Engineer: A lone arginine stands among acidic and hydrophobic residues on the helical site of this target, a GNAT family N-acetyltransferase from Eubacteriales. The binder is an antibody Fv.

Target: MKIKKLTKKHTDDALTLCLDVFLQFEAPDYTEEGVEEFRNTLGNADFVKNLRLYGAFENDELAGVLATRDTNHISLFFVKAEYQRRGIGKRLFLHMLKDCDCKEFTVNSSPYAVEIYRHLGFNETDTEQTTNGIRYTPMKYSQ

Starting design: VH: EVQLQESGPSLVKPSQTLSLTCSVTGDSITAVRWSWIRKFPGNKLEYMGYISSSGSTKYHPSLKSRISITRDTSKNQYYLQLNSVTTEDTATYYCARGYLDYWGQGTSVTVSS VL: DIVLTQSPATLSVTPGDSVSLSCRASQSVRFFFHWYQQKSHESPRLLIKYAKKLHSGIPSRFSGSGSGTDFTLSINSVETEDFGMYFCQQDKQKQVTFGGGTKLEIK

In silico complex, binder last:
Amino acid sequence: MKIKKLTKKHTDDALTLCLDVFLQFEAPDYTEEGVEEFRNTLGNADFVKNLRLYGAFENDELAGVLATRDTNHISLFFVKAEYQRRGIGKRLFLHMLKDCDCKEFTVNSSPYAVEIYRHLGFNETDTEQTTNGIRYTPMKYSQ
Amino acid sequence: EVQLQESGPSLVKPSQTLSLTCSVTGDSITAVRWSWIRKFPGNKLEYMGYISSSGSTKYHPSLKSRISITRDTSKNQYYLQLNSVTTEDTATYYCARGYLDYWGQGTSVTVSS
Amino acid sequence: DIVLTQSPATLSVTPGDSVSLSCRASQSVRFFFHWYQQKSHESPRLLIKYAKKLHSGIPSRFSGSGSGTDFTLSINSVETEDFGMYFCQQDKQKQVTFGGGTKLEIK
């Protein structure tokens, strides 16, 4: 398994992975408005151009994606179903930590992912909020 | 398994209102969005609009003044109403689920005097 | 509106041939792009979603490629049941549009 910073040629494959995993695992708990907002965000050129993307590859197949914006804010963090529970998410996160010279990192966690982020060392900074049909809990990691 | 079936008249006179019903089994019409699409002679497909899970609607701009999509959740049905039809509205009309993963069989409608 | 242009309009082949159908978008649709099949007297059937993902229940001889403006549907070893119309569709914008179709017919 190899982890690397992705280039423009990988961007749409990475975002397709994120959408597919979101639709499979997170969308059932969201309103149609929230699902549409997520789709629109991935289609937004300004959002996409400001992402720093990391990909995990297994046998040359993209298996997981982590993306940040504004240097230290995690915007996307998804692992394909068939590759879950193999530590790929943790390895992506640790790779991003080494690549970024940042003291703190933030995320707006889905309800499902709050415990996953806690396990990685994130702590909640506010209670769960809802915006445009998206439920999220702001969290922070400090090194 | 999700199934969709269109029903309604096969012949409508110009200036009248076309009214179609889509009957849905195997899923609730409040779970996802539901769409109407039509196929003209010559195989041109046109997306007409949808009714969302919340009951809000979105229509093709060229149809906005004369289209209405409604539903009856107790019957698990949704409806197309197209006012002031012309011969150019002659088409096969399809209902479809969500992001168009299930389609009805289609119903042929001719607008003629 | 985003115009989808399919080519060729008609493709005549013998069962067992491998073929590619093309769809070009007038502006980028990224990966919000899908392929449908419609056989005679049947409703459209979703084949490929998001440019490359095979829909559940679709035979693996179908595949999709492309991103942005140029997309291809490939059929490896055409079978007799594959003859019919093929449509591309985009939903990047709320204004959903379809291509004009490619007719796949027996030679």
């Amino acid at each position: 398994m190899k982890i690397k910073k992705l280039t423009k040629k990988h961007t749409d494959d990475a975002l397709t992975l994120c959408l597919d995993v979101f639709l499979q695992f997170e969308a059932p708990d969201y309103t149609e408005e929230g699902v549409e907002e997520f789709r629109n965000t991935l289609g937004n050129a300004d959002f996409v151009k400001n992402l720093r993307l990391y990909g995990a590859f297994e046998n040359d197949e993209l298996a997981g994606v982590l993306a940040t914006r504004d240097t230290n804010h995690i915007s996307l963090f998804f692992v394909k179903a068939e590759y879950q529970r193999r530590g790929i998410g943790k390895r992506l996160f640790l790779h991003m930590l080494k690549d970024c010279d940042c003291k703190e990192f933030t995320v707006n966690s889905s309800p499902y992912a709050v415990e996953i982020y806690r396990h990685l060392g994130f702590n909640e900074t506010d209670t769960e909020q809802t915006t445009n049909g998206i439920r999220y809990t702001p969290m922070k990691y400090s090194q | 398994e999700v199934q969709l079936q269109e029903s309604g008249p096969s012949l409508v006179k110009p200036s009248q209102t076309l009214s179609l019903t889509c009957s849905v089994t195997g899923d609730s019409i409040t779970a996802v969005r539901w769409s109407w699409i039509r196929k003209f002679p010559g195989n041109k497909l046109e997306y007409m609009g949808y009714i969302s899970s919340s009951g809000s609607t979105k229509y093709h701009p060229s149809l906005k003044s004369r289209i209405s999509i409604t539903r009856d959740t107790s019957k698990n049905q949704y409806y197309l109403q197209l006012n002031s039809v012309t011969t150019e509205d002659t088409a096969t009309y399809y209902c479809a689920r969500g992001y168009l993963d299930y389609w009805g069989q289609g119903t042929s409608v001719t607008v003629s005097s | 509106d985003i115009v989808l242009t399919q080519s060729p309009a008609t493709l005549s082949v013998t069962p067992g041939d491998s073929v590619s159908l093309s769809c070009r978008a007038s502006q980028s649709v990224r990966f919000f792009f899908h392929w449908y099949q419609q056989k005679s007297h049947e409703s459209p059937r979703l084949l490929i979603k998001y440019a490359k993902k095979l829909h559940s229940g679709i035979p693996s001889r179908f595949s999709g490629s492309g991103s942005g403006t140029d997309f291809t549907l490939s059929i490896n070893s055409v079978e007799t049941e594959d003859f019919g119309m093929y449509f591309c569709q985009q939903d990047k914008q709320k204004q959903v549009t379809f291509g004009g179709g490619t007719k796949l017919e027996i030679k």

How do they meet?

Analyst: All structures here are predicted, and every outcome is computed from them rather than measured. Numbering is sequential along each chain, and residues without a heavy-chain or light-chain label are the target's. That arginine, Arg39, touches light-chain Asp91, Tyr50 and Phe32, plus heavy-chain Tyr99. Basic binder side chains pair with the surrounding acids.

Engineer: How does heavy-chain R33N + light-chain K92R fare?

Analyst: It is far inferior by the score. Heavy-chain Arg33 in CDR-H1 forms salt bridges with Glu32 and Glu36, while light-chain Lys92 only grazes Gly43. The variant has no reliable placement, so neither change can be singled out.

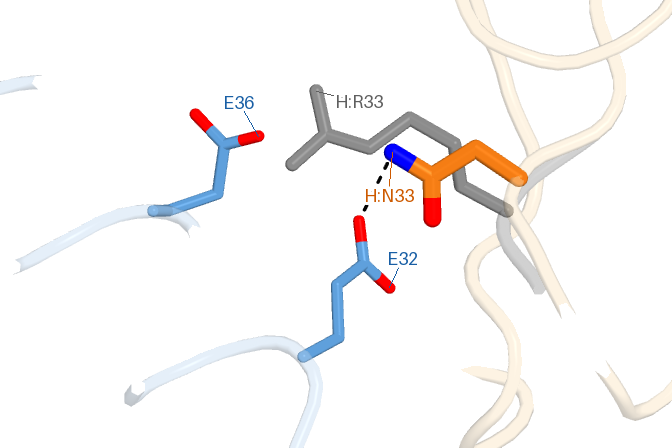
Heavy-chain R33N is shown near Glu32 and Glu36, with the old side chain gray, the new one orange and target residues blue. The close-ups each come from a single predicted structure, whose polar contacts are dashed; the discussion ignores those that don't recur across predictions.

Engineer: And light-chain R30N + K53N?

Analyst: A large predicted loss. Light-chain Arg30 in CDR-L1 pairs with Asp12 and hydrogen-bonds to the Leu42 backbone; asparagine bonds to the Gly43 backbone instead. Light-chain Lys53 in CDR-L2 pairs with Asp20, whereas its replacement just brushes Thr16. Shorter, neutral side chains may offer this acidic helix too little.

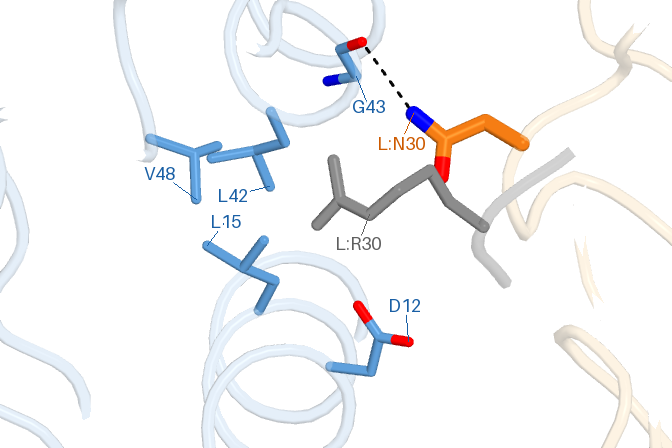
Light-chain R30N is shown with Asp12, Leu42 and Gly43.

Engineer: What about heavy-chain S56I + light-chain K53L?

Analyst: This variant is superior by the score and becomes the current lead. Light-chain Leu53 gives up the Asp20 salt bridge but lies against Thr16 and Asp20, suggesting that close packing can replace charge here. Heavy-chain position 56 goes from no lasting contact to skimming Glu33, and may share the credit.

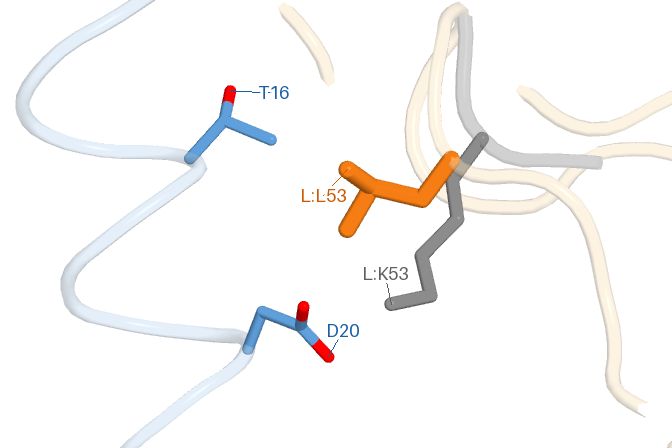
Light-chain K53L is shown beside Thr16 and Asp20.

Engineer: What does light-chain F31W + D91E do?

Analyst: It brings a large predicted loss. In the current lead, light-chain Phe31 rests on Asp12 and Leu15, and light-chain Asp91 in CDR-L3 pairs with Arg39. Both replacements are larger and might crowd the site, but the variant's position is too uncertain to tell.

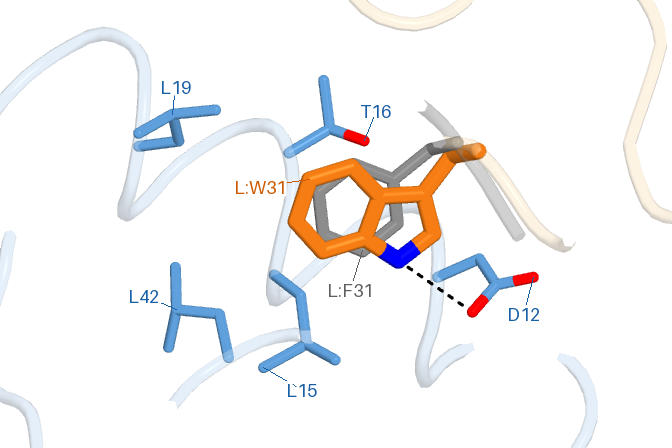
Light-chain F31W is shown with Asp12, Leu15, Thr16, Leu19 and Leu42.

Engineer: How about heavy-chain Y50W + light-chain F31I?

Analyst: The score is about level, so the current lead stays. Light-chain Ile31 keeps the Asp12 and Leu15 contacts and adds Thr16, so a ring seems optional there. Heavy-chain position 50 loses only a glancing touch on Glu32.

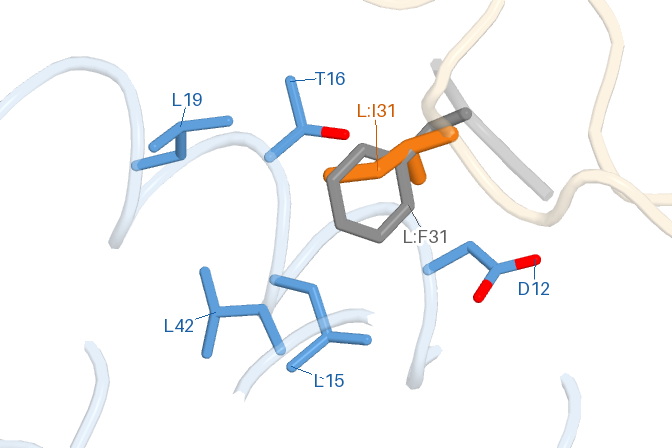
Light-chain F31I is shown near Asp12, Leu15 and Thr16.

Engineer: And heavy-chain A31R + light-chain Q95P?

Analyst: That is a predicted gain, and both changes enter the current lead. Neither position holds a lasting target contact before or after, so contacts don't explain it. Proline might stiffen CDR-L3, and arginine might suit the acidic surface from a distance, but both ideas are conjecture.

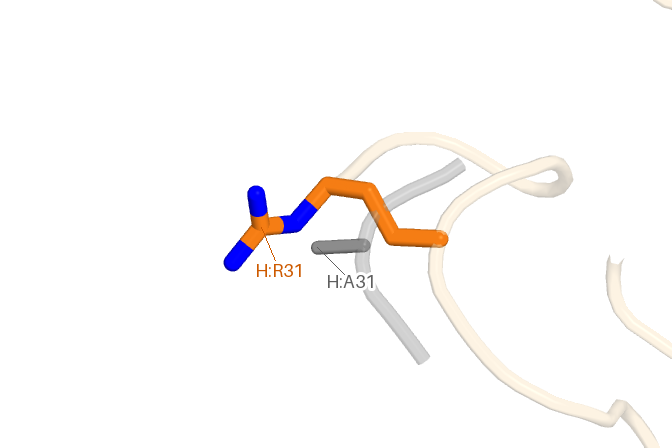
Heavy-chain A31R is shown, with no target residue near enough to draw.

Engineer: What happens with light-chain K52E + D91F?

Analyst: The result is far inferior by the score. Light-chain Lys52 pairs with Asp13 and touches Thr16; glutamate would set acid against acid. Phenylalanine cannot reproduce the salt bridge from light-chain Asp91 to Arg39. Either could matter, though no dependable arrangement emerges to inspect.

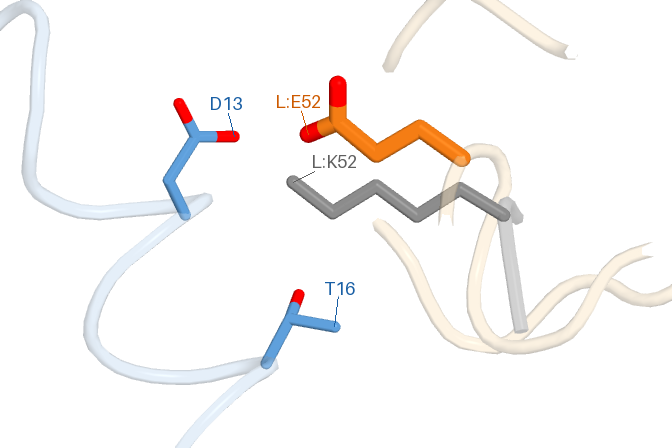
Light-chain K52E is shown with Asp13 and Thr16.

Engineer: And heavy-chain D101E + light-chain F31L?

Analyst: A predicted loss. Light-chain Phe31 covers Asp12, Leu15 and Leu42, while leucine keeps only Leu15. Heavy-chain position 101 stays clear of the target either way, so reduced coverage is the likelier cause. Since isoleucine is tolerated at light-chain position 31, shape may matter beyond hydrophobicity.

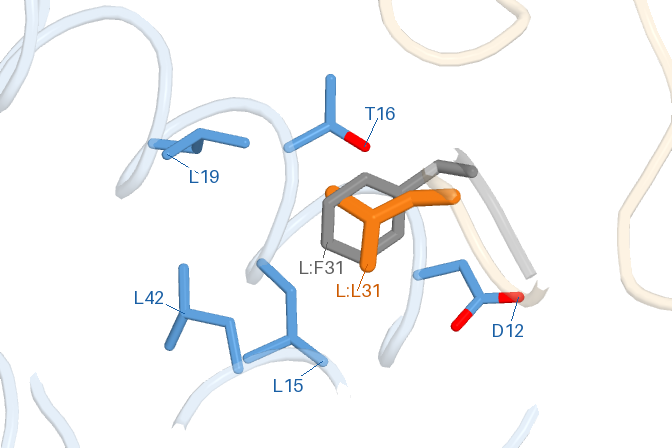
Light-chain F31L is shown near Asp12, Leu15 and Leu42.

Engineer: Where does light-chain R30M + D91W land?

Analyst: It is inferior by the score. Light-chain Met30 leans on Gly43, without arginine's bonds to Asp12 and Leu42. Light-chain Trp91 contacts Leu19 and Arg39 and forms a backbone hydrogen bond, but cannot pair charges. The new contacts, including a salt bridge from light-chain Lys49 to Asp20, apparently fail to compensate.

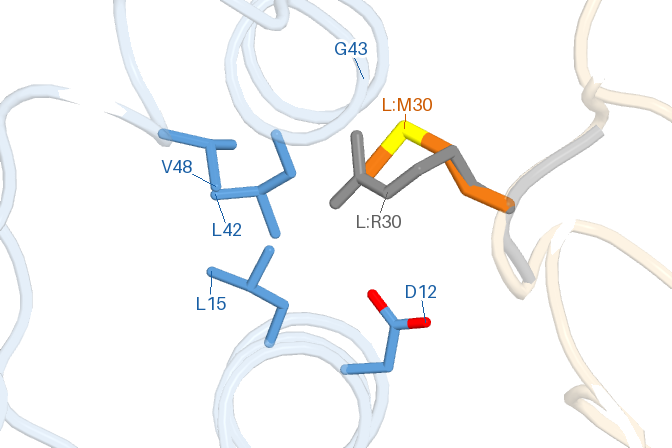
Light-chain R30M is shown with Asp12, Leu42 and Gly43.

Engineer: What of heavy-chain S53N + light-chain K52T?

Analyst: The prediction is a loss. Heavy-chain Ser53 in CDR-H2 hydrogen-bonds to Glu32; asparagine turns to the Tyr30 backbone, and neighbouring contacts rearrange. Light-chain Thr52 only skims Asp13, where lysine forms a salt bridge. Weaker engagement of either acid could be responsible.

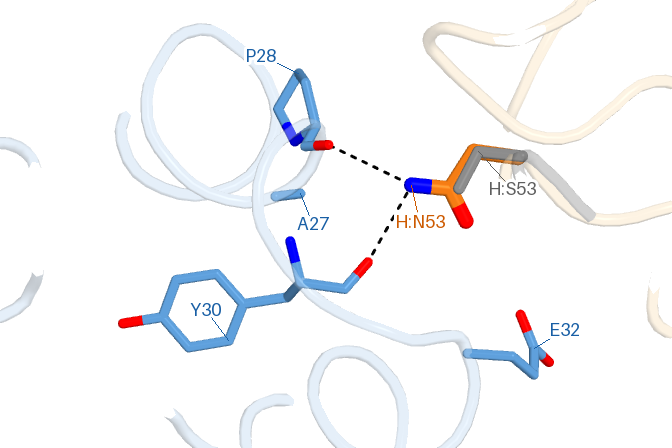
Heavy-chain S53N is shown near Tyr30 and Glu32, with the old binder overlaid on the new pose.

Engineer: And heavy-chain S52N + light-chain L53I?

Analyst: They make no appreciable difference to the score, and neither is kept. Heavy-chain position 52 grazes Glu32 with either residue. Light-chain Ile53 meets Thr16 and Asp20 as leucine does, consistent with their similar size and chemistry.

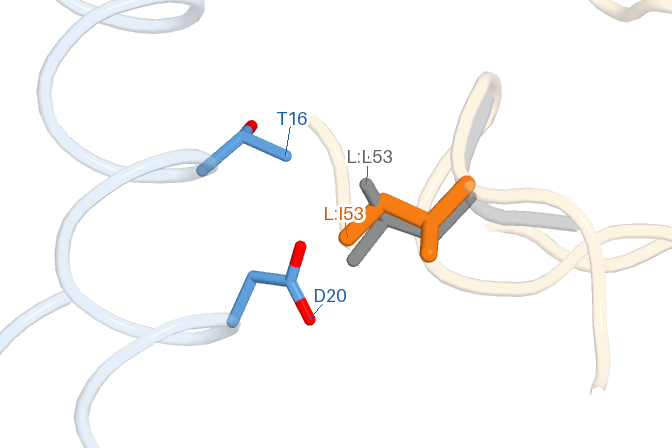
Light-chain L53I is shown beside Thr16 and Asp20.

Engineer: What about heavy-chain Y99D + light-chain L53I?

Analyst: This one roughly ties the current lead, which stays. Light-chain Ile53 again preserves its contacts. Heavy-chain Tyr99 in CDR-H3 hydrogen-bonds to Glu36 and lies against Arg39; aspartate does neither, and light-chain Tyr50 also loses its Arg39 hydrogen bond. Those interactions appear dispensable in this setting.

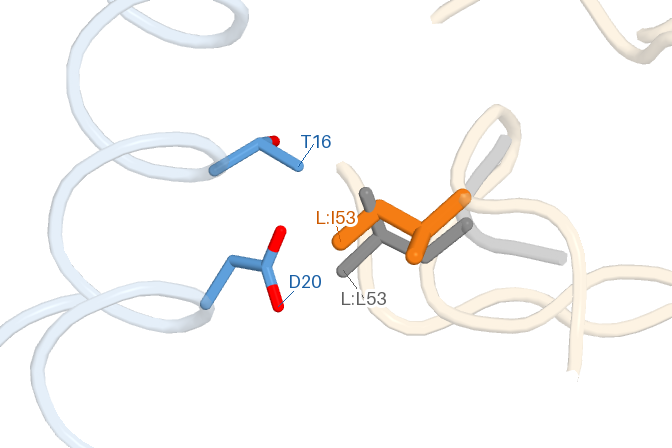
Light-chain L53I is shown in this variant with Thr16 and Asp20.

Engineer: How does heavy-chain V32K + R33G compare?

Analyst: The score is essentially unchanged, and the current lead holds. Heavy-chain Gly33 keeps the backbone hydrogen bond to Glu32 but drops the salt bridges to Glu32 and Glu36. Heavy-chain Lys32, like valine, only brushes Glu32, though its charge may compensate. Losing those bridges therefore may not explain the earlier heavy-chain R33N + light-chain K92R result.

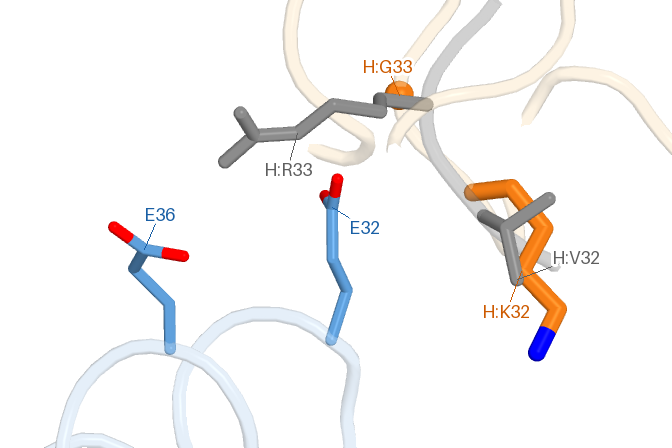
Heavy-chain V32K + R33G is shown near Glu32 and Glu36.

Engineer: And heavy-chain Y99I + light-chain L53F?

Analyst: The predicted loss is large, with no trustworthy binding geometry. Heavy-chain Tyr99's contacts with Glu36 and Arg39 already look expendable, so suspicion falls on fitting a ring where light-chain Leu53 meets Thr16 and Asp20. Isoleucine could still disturb CDR-H3, however.

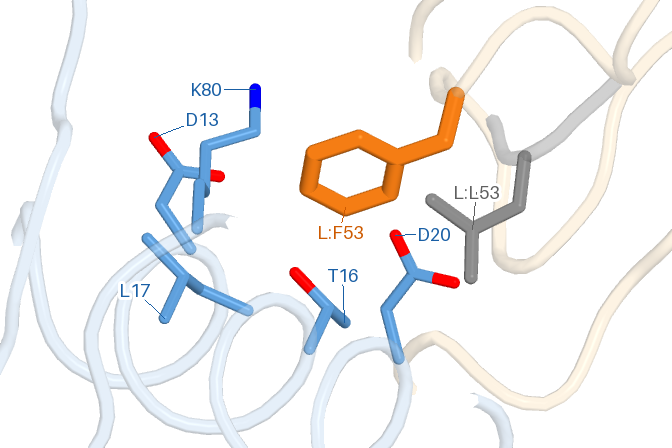
Light-chain L53F is shown with Asp13, Thr16, Leu17, Asp20 and Lys80.

Engineer: What comes of heavy-chain D101E + light-chain K92F?

Analyst: It is superior by the score and takes over as the current lead. Light-chain Lys92 hardly reaches Gly43, whereas phenylalanine settles against it. Glycine has no side chain, leaving backbone that a flat ring can cover. That plausibly explains the gain, although heavy-chain Glu101, still out of contact, may contribute indirectly.

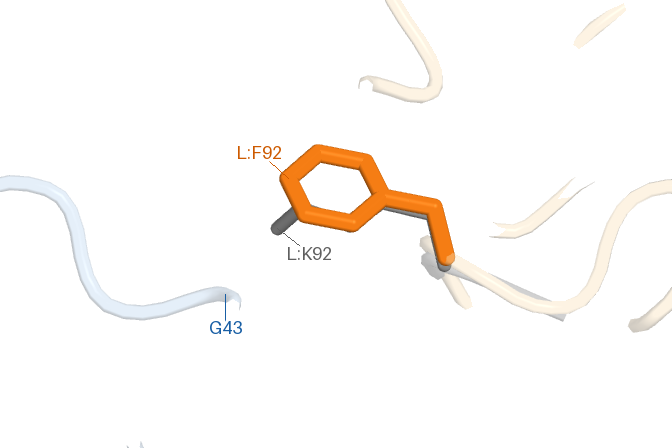
Light-chain K92F is shown beside Gly43.

Engineer: And light-chain F31N + Y50N?

Analyst: That pair gives a large predicted loss. Light-chain Phe31 spans Asp12, Leu15, Thr16 and Leu42, while light-chain Tyr50 covers Leu19 and hydrogen-bonds to Arg39. Small polar replacements would probably leave the leucines uncovered, but the variant cannot be placed with confidence.

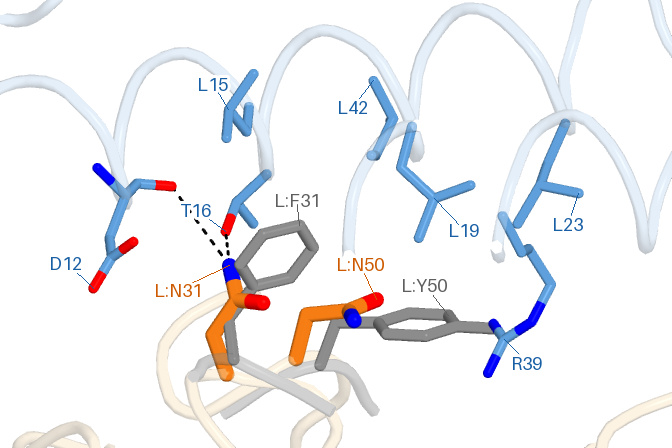
Light-chain F31N + Y50N is shown with Leu15, Leu19, Arg39 and Leu42.

Engineer: How about light-chain Y50W + L53S?

Analyst: By the score, it is far inferior. Light-chain Trp50 spreads over Thr16, Leu19 and Leu23 but lacks tyrosine's hydrogen bond to Arg39. Light-chain Ser53 scarcely reaches Thr16 and Asp20, and light-chain Lys52 slips off Thr16. That Arg39 bond disappears elsewhere without penalty, so ring bulk or lost leucine packing seems more likely to matter.

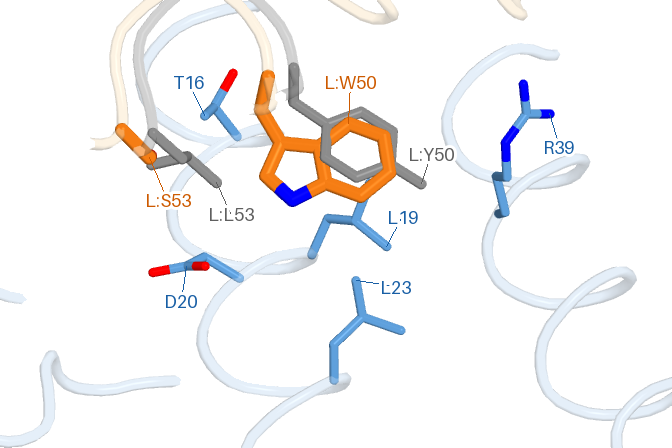
Light-chain Y50W + L53S is shown with Thr16, Leu19, Asp20, Leu23 and Arg39.

Engineer: Which design is best overall?

Analyst: The one carrying heavy-chain A31R + S56I + D101E and light-chain K53L + K92F + Q95P. It is far superior to the start by the score, and its predicted interface is confident.

Final design: VH: EVQLQESGPSLVKPSQTLSLTCSVTGDSITRVRWSWIRKFPGNKLEYMGYISSSGITKYHPSLKSRISITRDTSKNQYYLQLNSVTTEDTATYYCARGYLEYWGQGTSVTVSS VL: DIVLTQSPATLSVTPGDSVSLSCRASQSVRFFFHWYQQKSHESPRLLIKYAKLLHSGIPSRFSGSGSGTDFTLSINSVETEDFGMYFCQQDFQKPVTFGGGTKLEIK

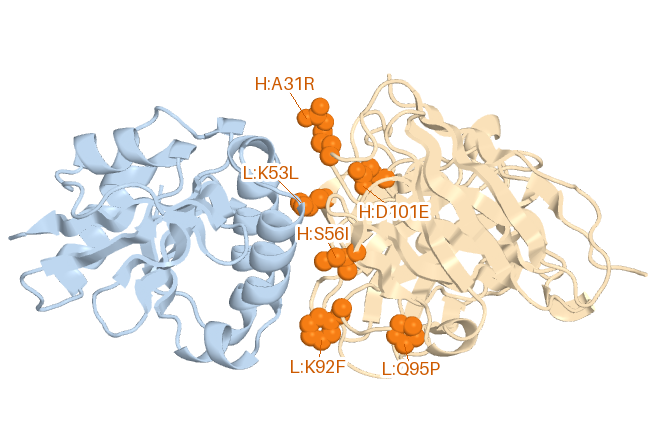
The final complex is shown with the target pale blue, the binder pale orange and the changed side chains as orange spheres.

Engineer: What does this target want from a binder?

Analyst: The predictions favor an interface carried mainly by the light chain, though paired changes make individual assignments tentative. For charge, they favor light-chain Arg30 at Asp12, Lys52 at Asp13 and Asp91 at Arg39. For packing, they favor light-chain phenylalanine or isoleucine at position 31 over Leu15, Tyr50 over Leu19, leucine or isoleucine at position 53 against Thr16 and Asp20, and Phe92 over Gly43.

Heavy-chain Ser53 seems worth keeping for Glu32, while heavy-chain Arg33 and Tyr99 each tolerate a replacement, but not every one. The predictions argue against removing those favored light-chain charges, putting small polar residues at light-chain positions 31, 50 or 53, or introducing bulkier rings there.